Student: A phenylalanine on the target sits among leucine, methionine and arginine side chains from my binder, a 69-residue minibinder with two helices. The target is an XRE-family helix-turn-helix transcriptional regulator from Eubacteriales.

Target: MNFDYKLMGRRIKQRRKELKISQSEFAEKLGISNNHLSAIENGHEKPSFDLFIRICEELKVTSDALTLGAMNTNNPPQQIIDNLKLCSKRDMDIVHRIIEILIQNPEE

Starting binder: SPPPLAPAVVALAQSAIRILKHRAILADMRIGDFEKEGSEGALARAEELKGKNRQRERSVAELNEMLAN

Here is the predicted structure of the unmutated complex.
């Protein structure tokens, strides 16, 4: 996969501005230089994993809001489970394959 | 052409794609950390995570094919 950190950087910057935090104030909170934060917000550098988690905590957002953007749909797991009762055999075979894919690709 | 997938199945596939892409980006940040560390063990861990991301990429392609058909 090719990862584009420019969109993630824009989301970080936009959320920081929504919270009315200056770039220099945010860099200080994170314990990094202004230049480093600017490079992250421009997408020129990817953050370390630990720094990324700190960014999520300080911006009060879930990590997927920054990596992928705000969800435009919200599929509660319970509604998905209830609707499986209405699926054809073909649909159930596909559901089983989707579940296998998720099992094969766990979190680290 | 086969009949369209039930909406619940489409939603599940789209959710799976989102989860895999999110996990792949998190893994890429960890890969960067291990490569910056540069020890033999860290580089081996980075290669393991790259392998997991290749699997995630193949899985996303399969899910997208399900949605296209």
């Amino acid at each position: 996969m090719n990862f584009d950190y420019k969109l993630m950087g824009r989301r970080i910057k936009q959320r920081r501005k929504e919270l009315k935090i200056s770039q220099s104030e945010f860099a200080e909170k994170l314990g990094i230089s202004n230049n480093h934060l600017s490079a992250i917000e421009n997408g020129h550098e990817k953050p370390s994993f630990d720094l990324f988690i700190r960014i999520c905590e300080e911006l009060k957002v879930t990590s997927d809001a920054l990596t992928l953007g705000a969800m435009n749909t919200n599929n509660p797991p319970q509604q998905i489970i209830d609707n499986l009762k209405l699926c054809s055999k073909r649909d159930m075979d596909i559901v089983h394959r989707i579940i296998e894919i998720l099992i094969q690709n766990p979190e680290e | 052409s086969p009949p369209p997938l039930a909406p619940a199945v489409v939603a599940l596939a789209q959710s799976a794609i989102r989860i895999l892409k999110h996990r792949a980006i998190l893994a890429d940040m960890r890969i960067g950390d291990f490569e910056k560390e540069g020890s033999e063990g860290a580089l081996a861990r980075a290669e393991e995570l790259k392998g997991k991301n290749r699997q995630r990429e193949r899985s996303v392609a399969e899910l997208n094919e399900m949605l296209a058909n």

Tutor: That is the target's F49. Every structure and outcome here comes from computation, with nothing measured in a lab. Each swap changes the binder, and each candidate is compared with the parent, the best design so far.

Student: A6, in the binder's opening loop, grazes target D91. How does A6S compare with the parent?

Tutor: It probably matches it. The new hydroxyl hydrogen-bonds to D91, but that brings no evident gain, so the parent stays.

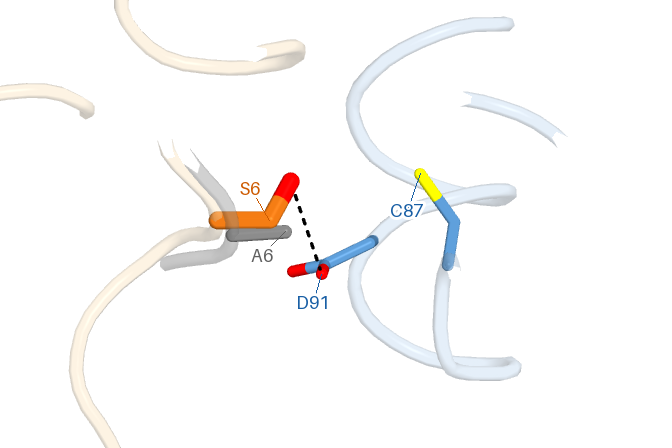
A6S near target C87 and D91, with the old side chain gray, the new one orange and target residues blue. Each close-up shows one of several predicted models, with close polar atoms joined by dashes; the discussion ignores those that don't recur across predictions.

Student: N69, the binder's last residue, brushes target R90. Does binding go down with N69Q?

Tutor: No, it is predicted to stay level. The longer amide still only brushes R90, so the parent stands.

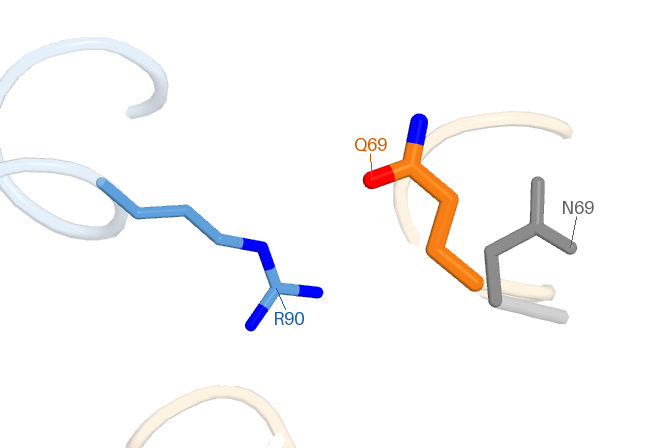
N69Q with target R90.

Student: A8, in the first helix, rests on target N83. Would A8H be preferred?

Tutor: Neither is favored in the prediction. Histidine adds a hydrogen bond to the N83 backbone and reaches target C87, yet these contacts seem to count for little. We keep alanine.

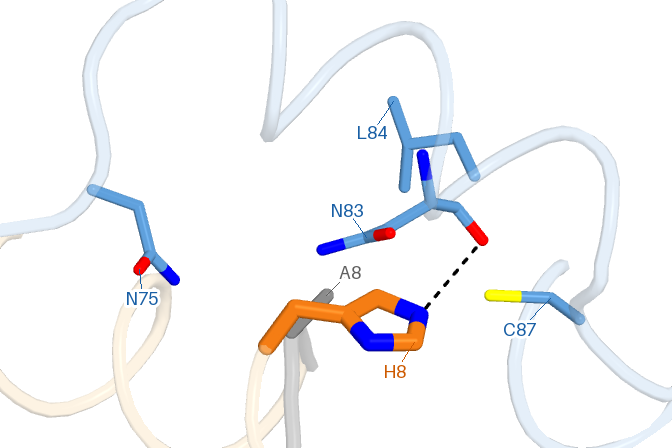
A8H among target N75, N83, L84 and C87.

Student: K52, in the second helix, is at the fringe of target N105 and E108. Does K52A enhance binding?

Tutor: No, modelled binding is unaltered, and so is the parent. Alanine is just as marginal, which suggests the lysine's charge contributes little.

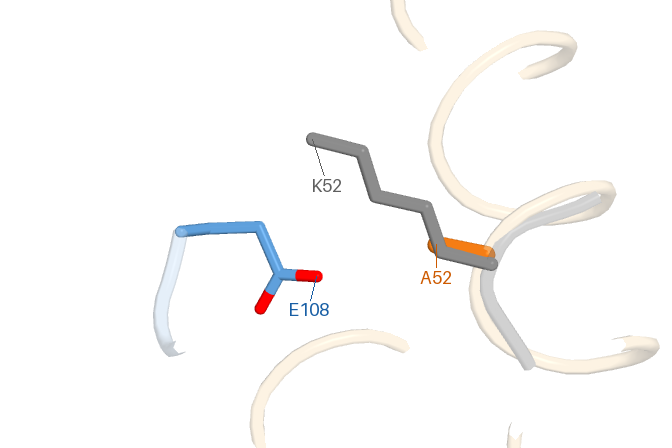
K52A with target E108.

Student: D33, in the first helix, lies against target S48 and hydrogen-bonds to the F49 backbone. N53, in the second, skims target F3. Is D33E+N53S stronger or weaker?

Tutor: Much weaker, it seems, and it is dropped. The model cannot place this binder with confidence. A longer acid might misalign the backbone bond, but neither swap can be singled out.

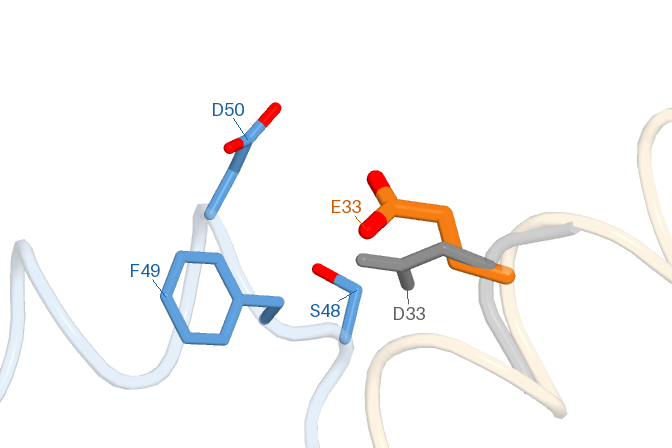
D33E with target S48, F49 and D50.

Student: L5, in the opening loop, grazes target R90, D91 and I94. D28, in the first helix, touches target F3, hydrogen-bonds to Y5 and holds K46 by a salt bridge and a backbone bond. Does L5N+D28W hurt?

Tutor: Yes, predicted binding suffers badly, with no reliable placement, so we discard it. Tryptophan is bulky and cannot form that salt bridge, although L5N may share the blame.

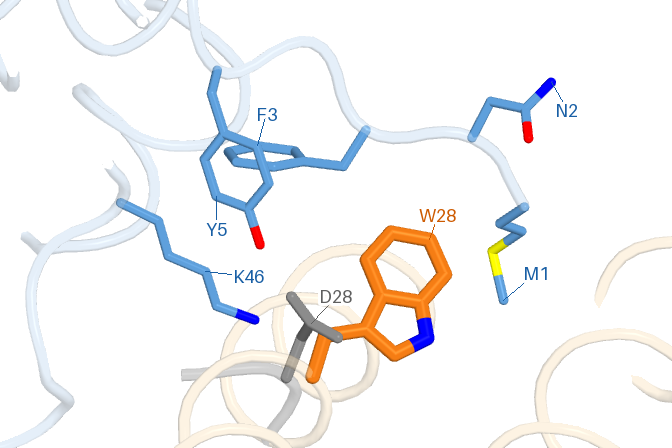
D28W with target M1, N2, F3, Y5 and K46.

Student: How does L5W+K52N fare, given that both old residues make only glancing contacts?

Tutor: It probably equals the parent, which stays. W5 settles against target R90, D91 and I94, and N52 hydrogen-bonds to target E108. Binder R23 and R56 lose some contacts with the target's tail, perhaps offsetting that.

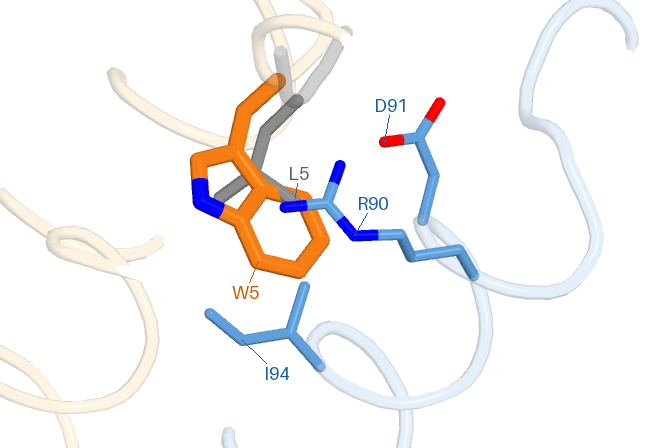
L5W with target R90, D91 and I94.

Student: Q55, in the second helix, brushes target Q104 and N105. Does Q55K lower binding?

Tutor: No, the prediction holds level and we keep glutamine. Lysine only skims Q104, so its charge apparently finds no partner.

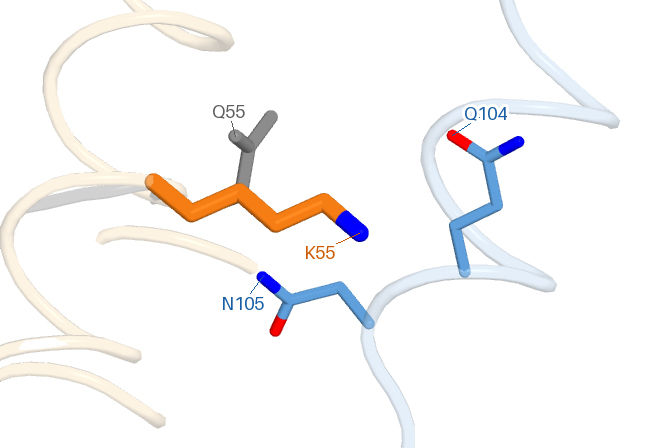
Q55K with target Q104 and N105.

Student: R30, in the first helix, leans on target F49. Would R30K be preferred?

Tutor: No, neither is expected to bind better, and arginine stays. Lysine also leans on F49, probably because both offer a flexible hydrocarbon stem.

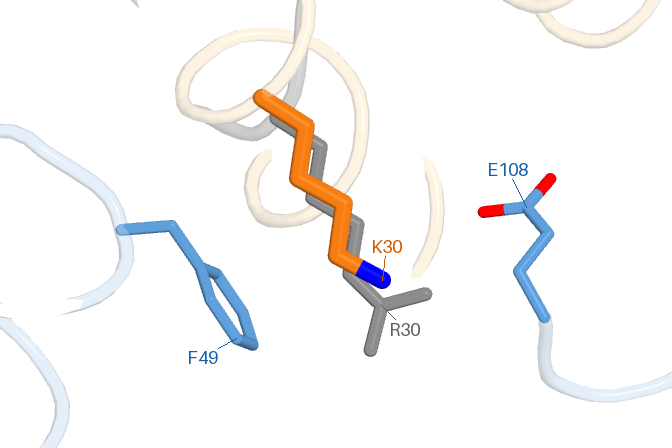
R30K with target F49 and E108.

Student: L12, in the first helix, nestles against target I80, V95 and I98. Does L12R enhance binding?

Tutor: Yes, the predicted gain is large, and this becomes the parent. Arginine makes only faint contact with target N83, L86 and I98. The contacts do not explain why giving up hydrophobic packing helps.

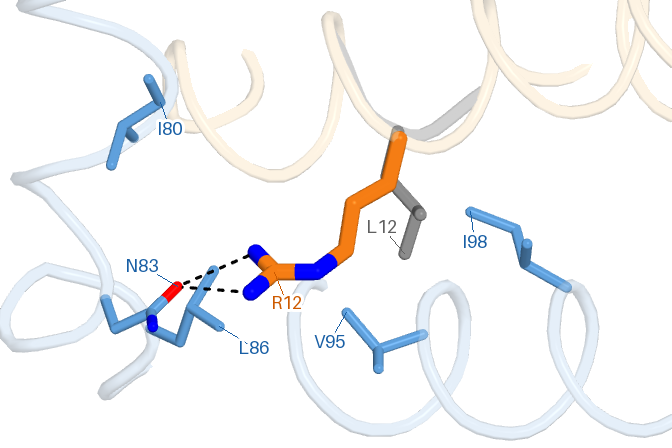
L12R among target I80, N83, L86, V95 and I98.

Student: E62, in the second helix, rests on target R97 and I101 and forms a salt bridge with R97. Is E62D stronger or weaker?

Tutor: Weaker in the model, so glutamate stays. Aspartate keeps the salt bridge but loses the packing, suggesting that the extra methylene matters along with the charge.

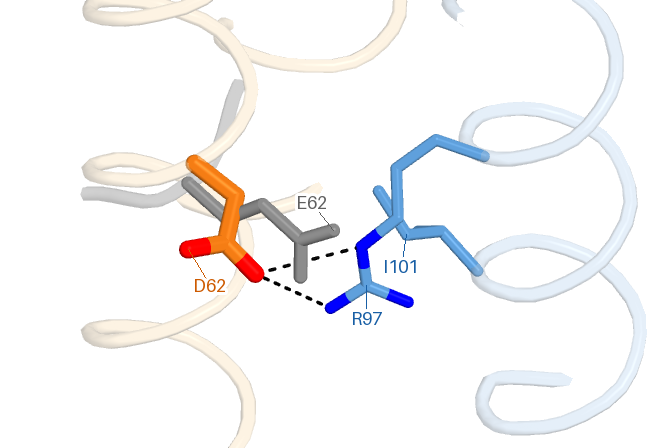
E62D with target R97 and I101.

Student: Back to R30 and its contact with target F49. Does R30Y hurt?

Tutor: Yes, it is predicted to hurt greatly and is set aside. Tyrosine touches target K46, S48, F49 and F52 and hydrogen-bonds to the P47 backbone. But the binder shifts, with its R18 losing target D64 and L68 and its H22 losing the bond to S63. A rigid ring may not fit where arginine or lysine can bend.

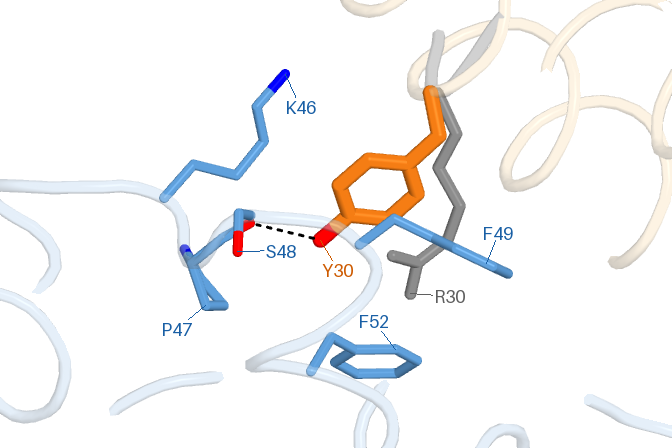
R30Y with target K46, P47, S48, F49 and F52, the old binder laid onto the new pose.

Student: In the second helix, N53 skims target F3, while E57 touches target M1 and hydrogen-bonds to its backbone. How does N53D+E57N compare?

Tutor: It probably falls far below the parent, which remains. D53 grazes M1, and N57 touches it without the hydrogen bond. That lost bond could matter, but the two swaps cannot be separated.

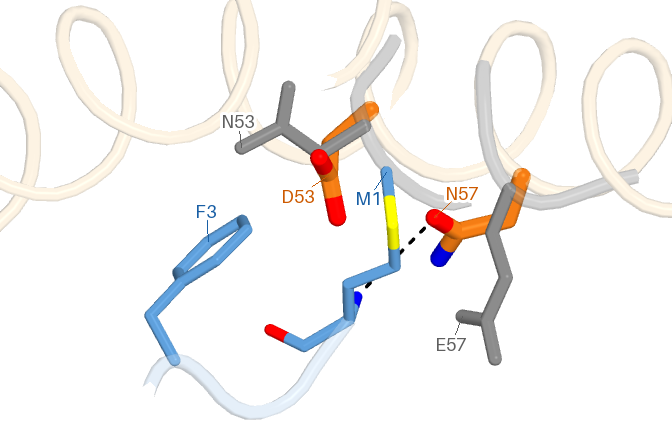
N53D+E57N with target M1 and F3.

Student: A11, in the first helix, has no lasting target contact. Does binding drop with A11L?

Tutor: No, it is computed to stay level. Leucine reaches target I81, but this extra hydrophobic contact seems dispensable and is not kept.

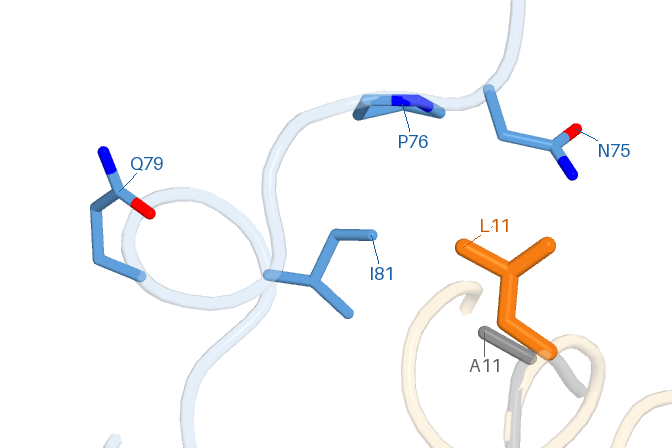
A11L with target N75, P76, Q79 and I81.

Student: A6 now brushes target K85, L86 and D91, and Q14, in the first helix, holds no consistent contact. Would A6S+Q14R be preferred?

Tutor: Yes, it is predicted to bind better, and both swaps enter the parent. S6 hydrogen-bonds to D91, and R14 just reaches target N74. A6S alone was neutral, which hints at R14, but that was on a different parent, so credit stays with the pair.

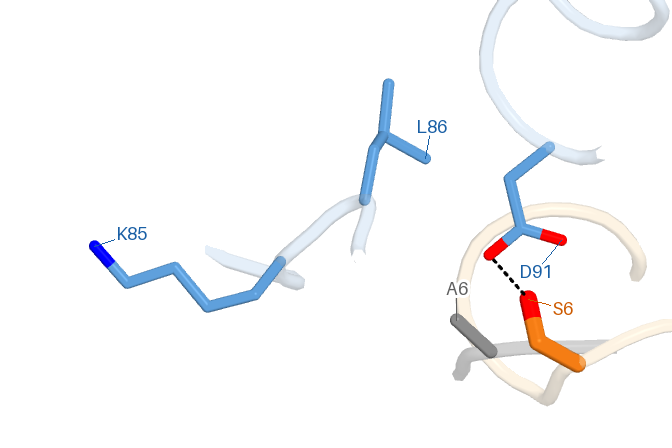
A6S with target K85, L86 and D91.

Student: M29, in the first helix, sits among target Y5, M8, F49 and F52. Does M29I enhance binding?

Tutor: No, modelled binding falls sharply, so methionine stays. Isoleucine keeps the aromatic neighbors but loses M8. The pocket probably needs the reach of an unbranched chain.

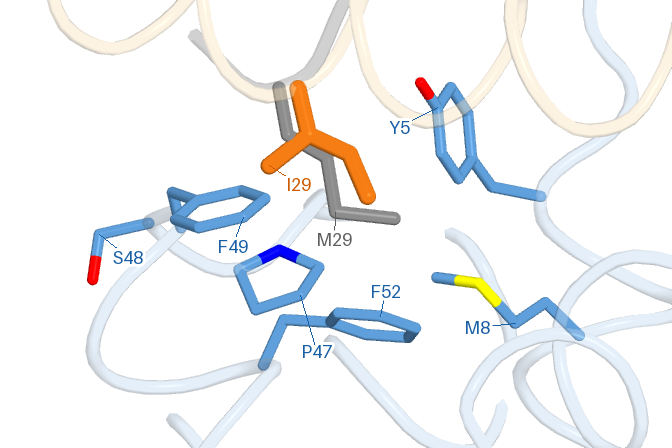
M29I among target Y5, M8, P47, S48, F49 and F52.

Student: Nearby, binder L26 lies against target F49 and F52. Is L26I stronger or weaker?

Tutor: Weaker, the model suggests, and we keep leucine. Isoleucine touches both rings too, though binder S6 and R18 lose their links to target D91 and D64. Branching next to the backbone may disturb how the helix sits.

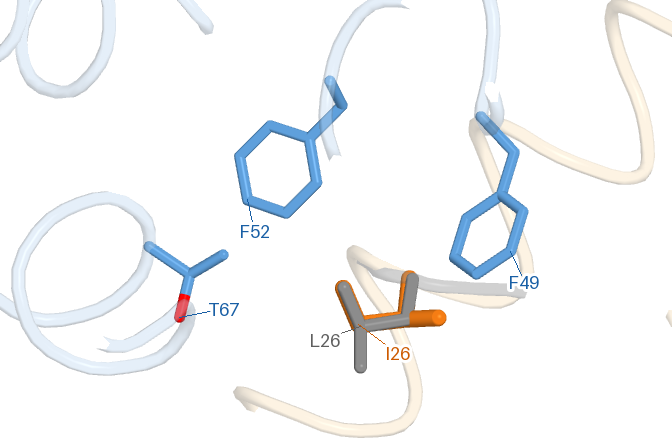
L26I with target F49, F52 and T67.

Student: H22, in the first helix, hydrogen-bonds to target S63 and T67 and presses against both, as well as D64 and L68. Does H22S hurt?

Tutor: Yes, predicted binding drops steeply, and the parent stands. Serine keeps the T67 bond and touches L68 but loses S63 and D64, while binder R18 loses its links to target D64 and G69. Serine is probably too short to span the site.

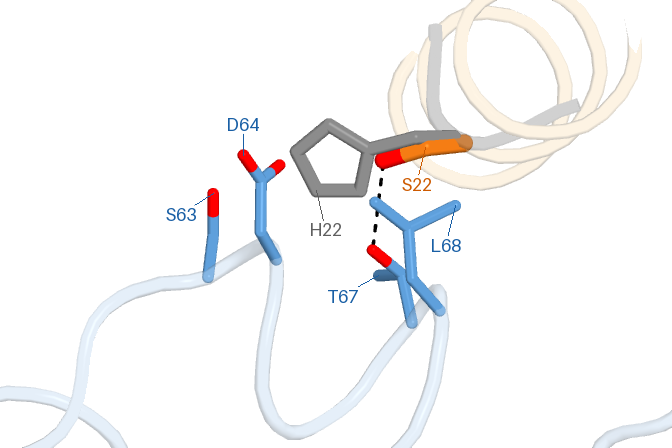
H22S with target S63, D64, T67 and L68.

Student: How does H22N compare, starting from those same histidine contacts?

Tutor: It probably outperforms the parent, and it is carried forward. Asparagine bonds to both S63 and T67 and touches D64, while binder R18 gains packing and a backbone bond with D64. The amide may bridge the two hydroxyls while leaving R18 more room than the ring does.

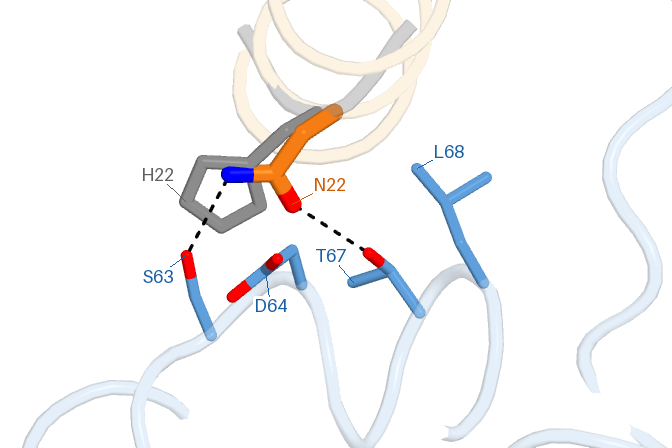
H22N with target S63, D64, T67 and L68.

Student: Which design comes out best overall?

Tutor: The one carrying A6S+L12R+Q14R+H22N, predicted to bind far better than the start, with a confidently modelled interface.

Final binder: SPPPLSPAVVARARSAIRILKNRAILADMRIGDFEKEGSEGALARAEELKGKNRQRERSVAELNEMLAN

In this complex, binder R12 hydrogen-bonds to the backbone of target I81 and L84 and lies along I81, L86 and V95, which may belatedly explain its benefit. Binder R14 hydrogen-bonds to target N74.

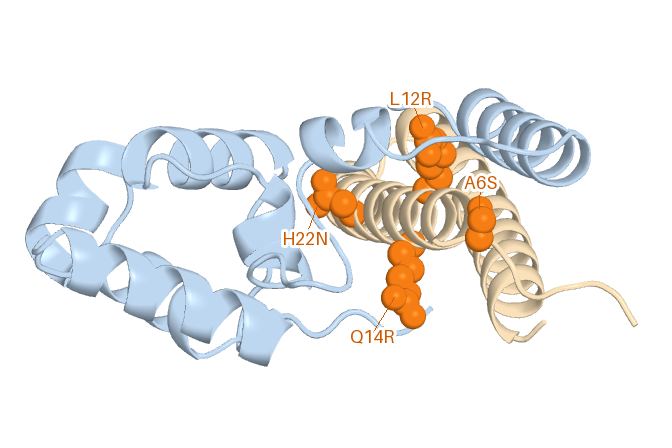
The final complex, with the target pale blue, the binder pale orange and side chains that differ from the start as orange spheres.

Student: So what does this target want from a binder?

Tutor: The predictions favor binder M29 and L26 against the hydrophobic patch around target F49 and F52, with a flexible arginine or lysine at position 30. At binder position 22 they favor a compact polar side chain that reaches both target S63 and T67, with asparagine the best of those tried. They also favor arginine at 12, glutamate at 62 against target R97 and I101, and S6 together with R14.

Binder D28, D33 and E57 make polar contacts that look worth preserving, though each was changed only in a pair. Extra contacts from binder positions 5, 8, 11 and 52 bring no evident gain. The predictions argue against isoleucine at 26 or 29, tyrosine at 30, serine at 22 and aspartate at 62.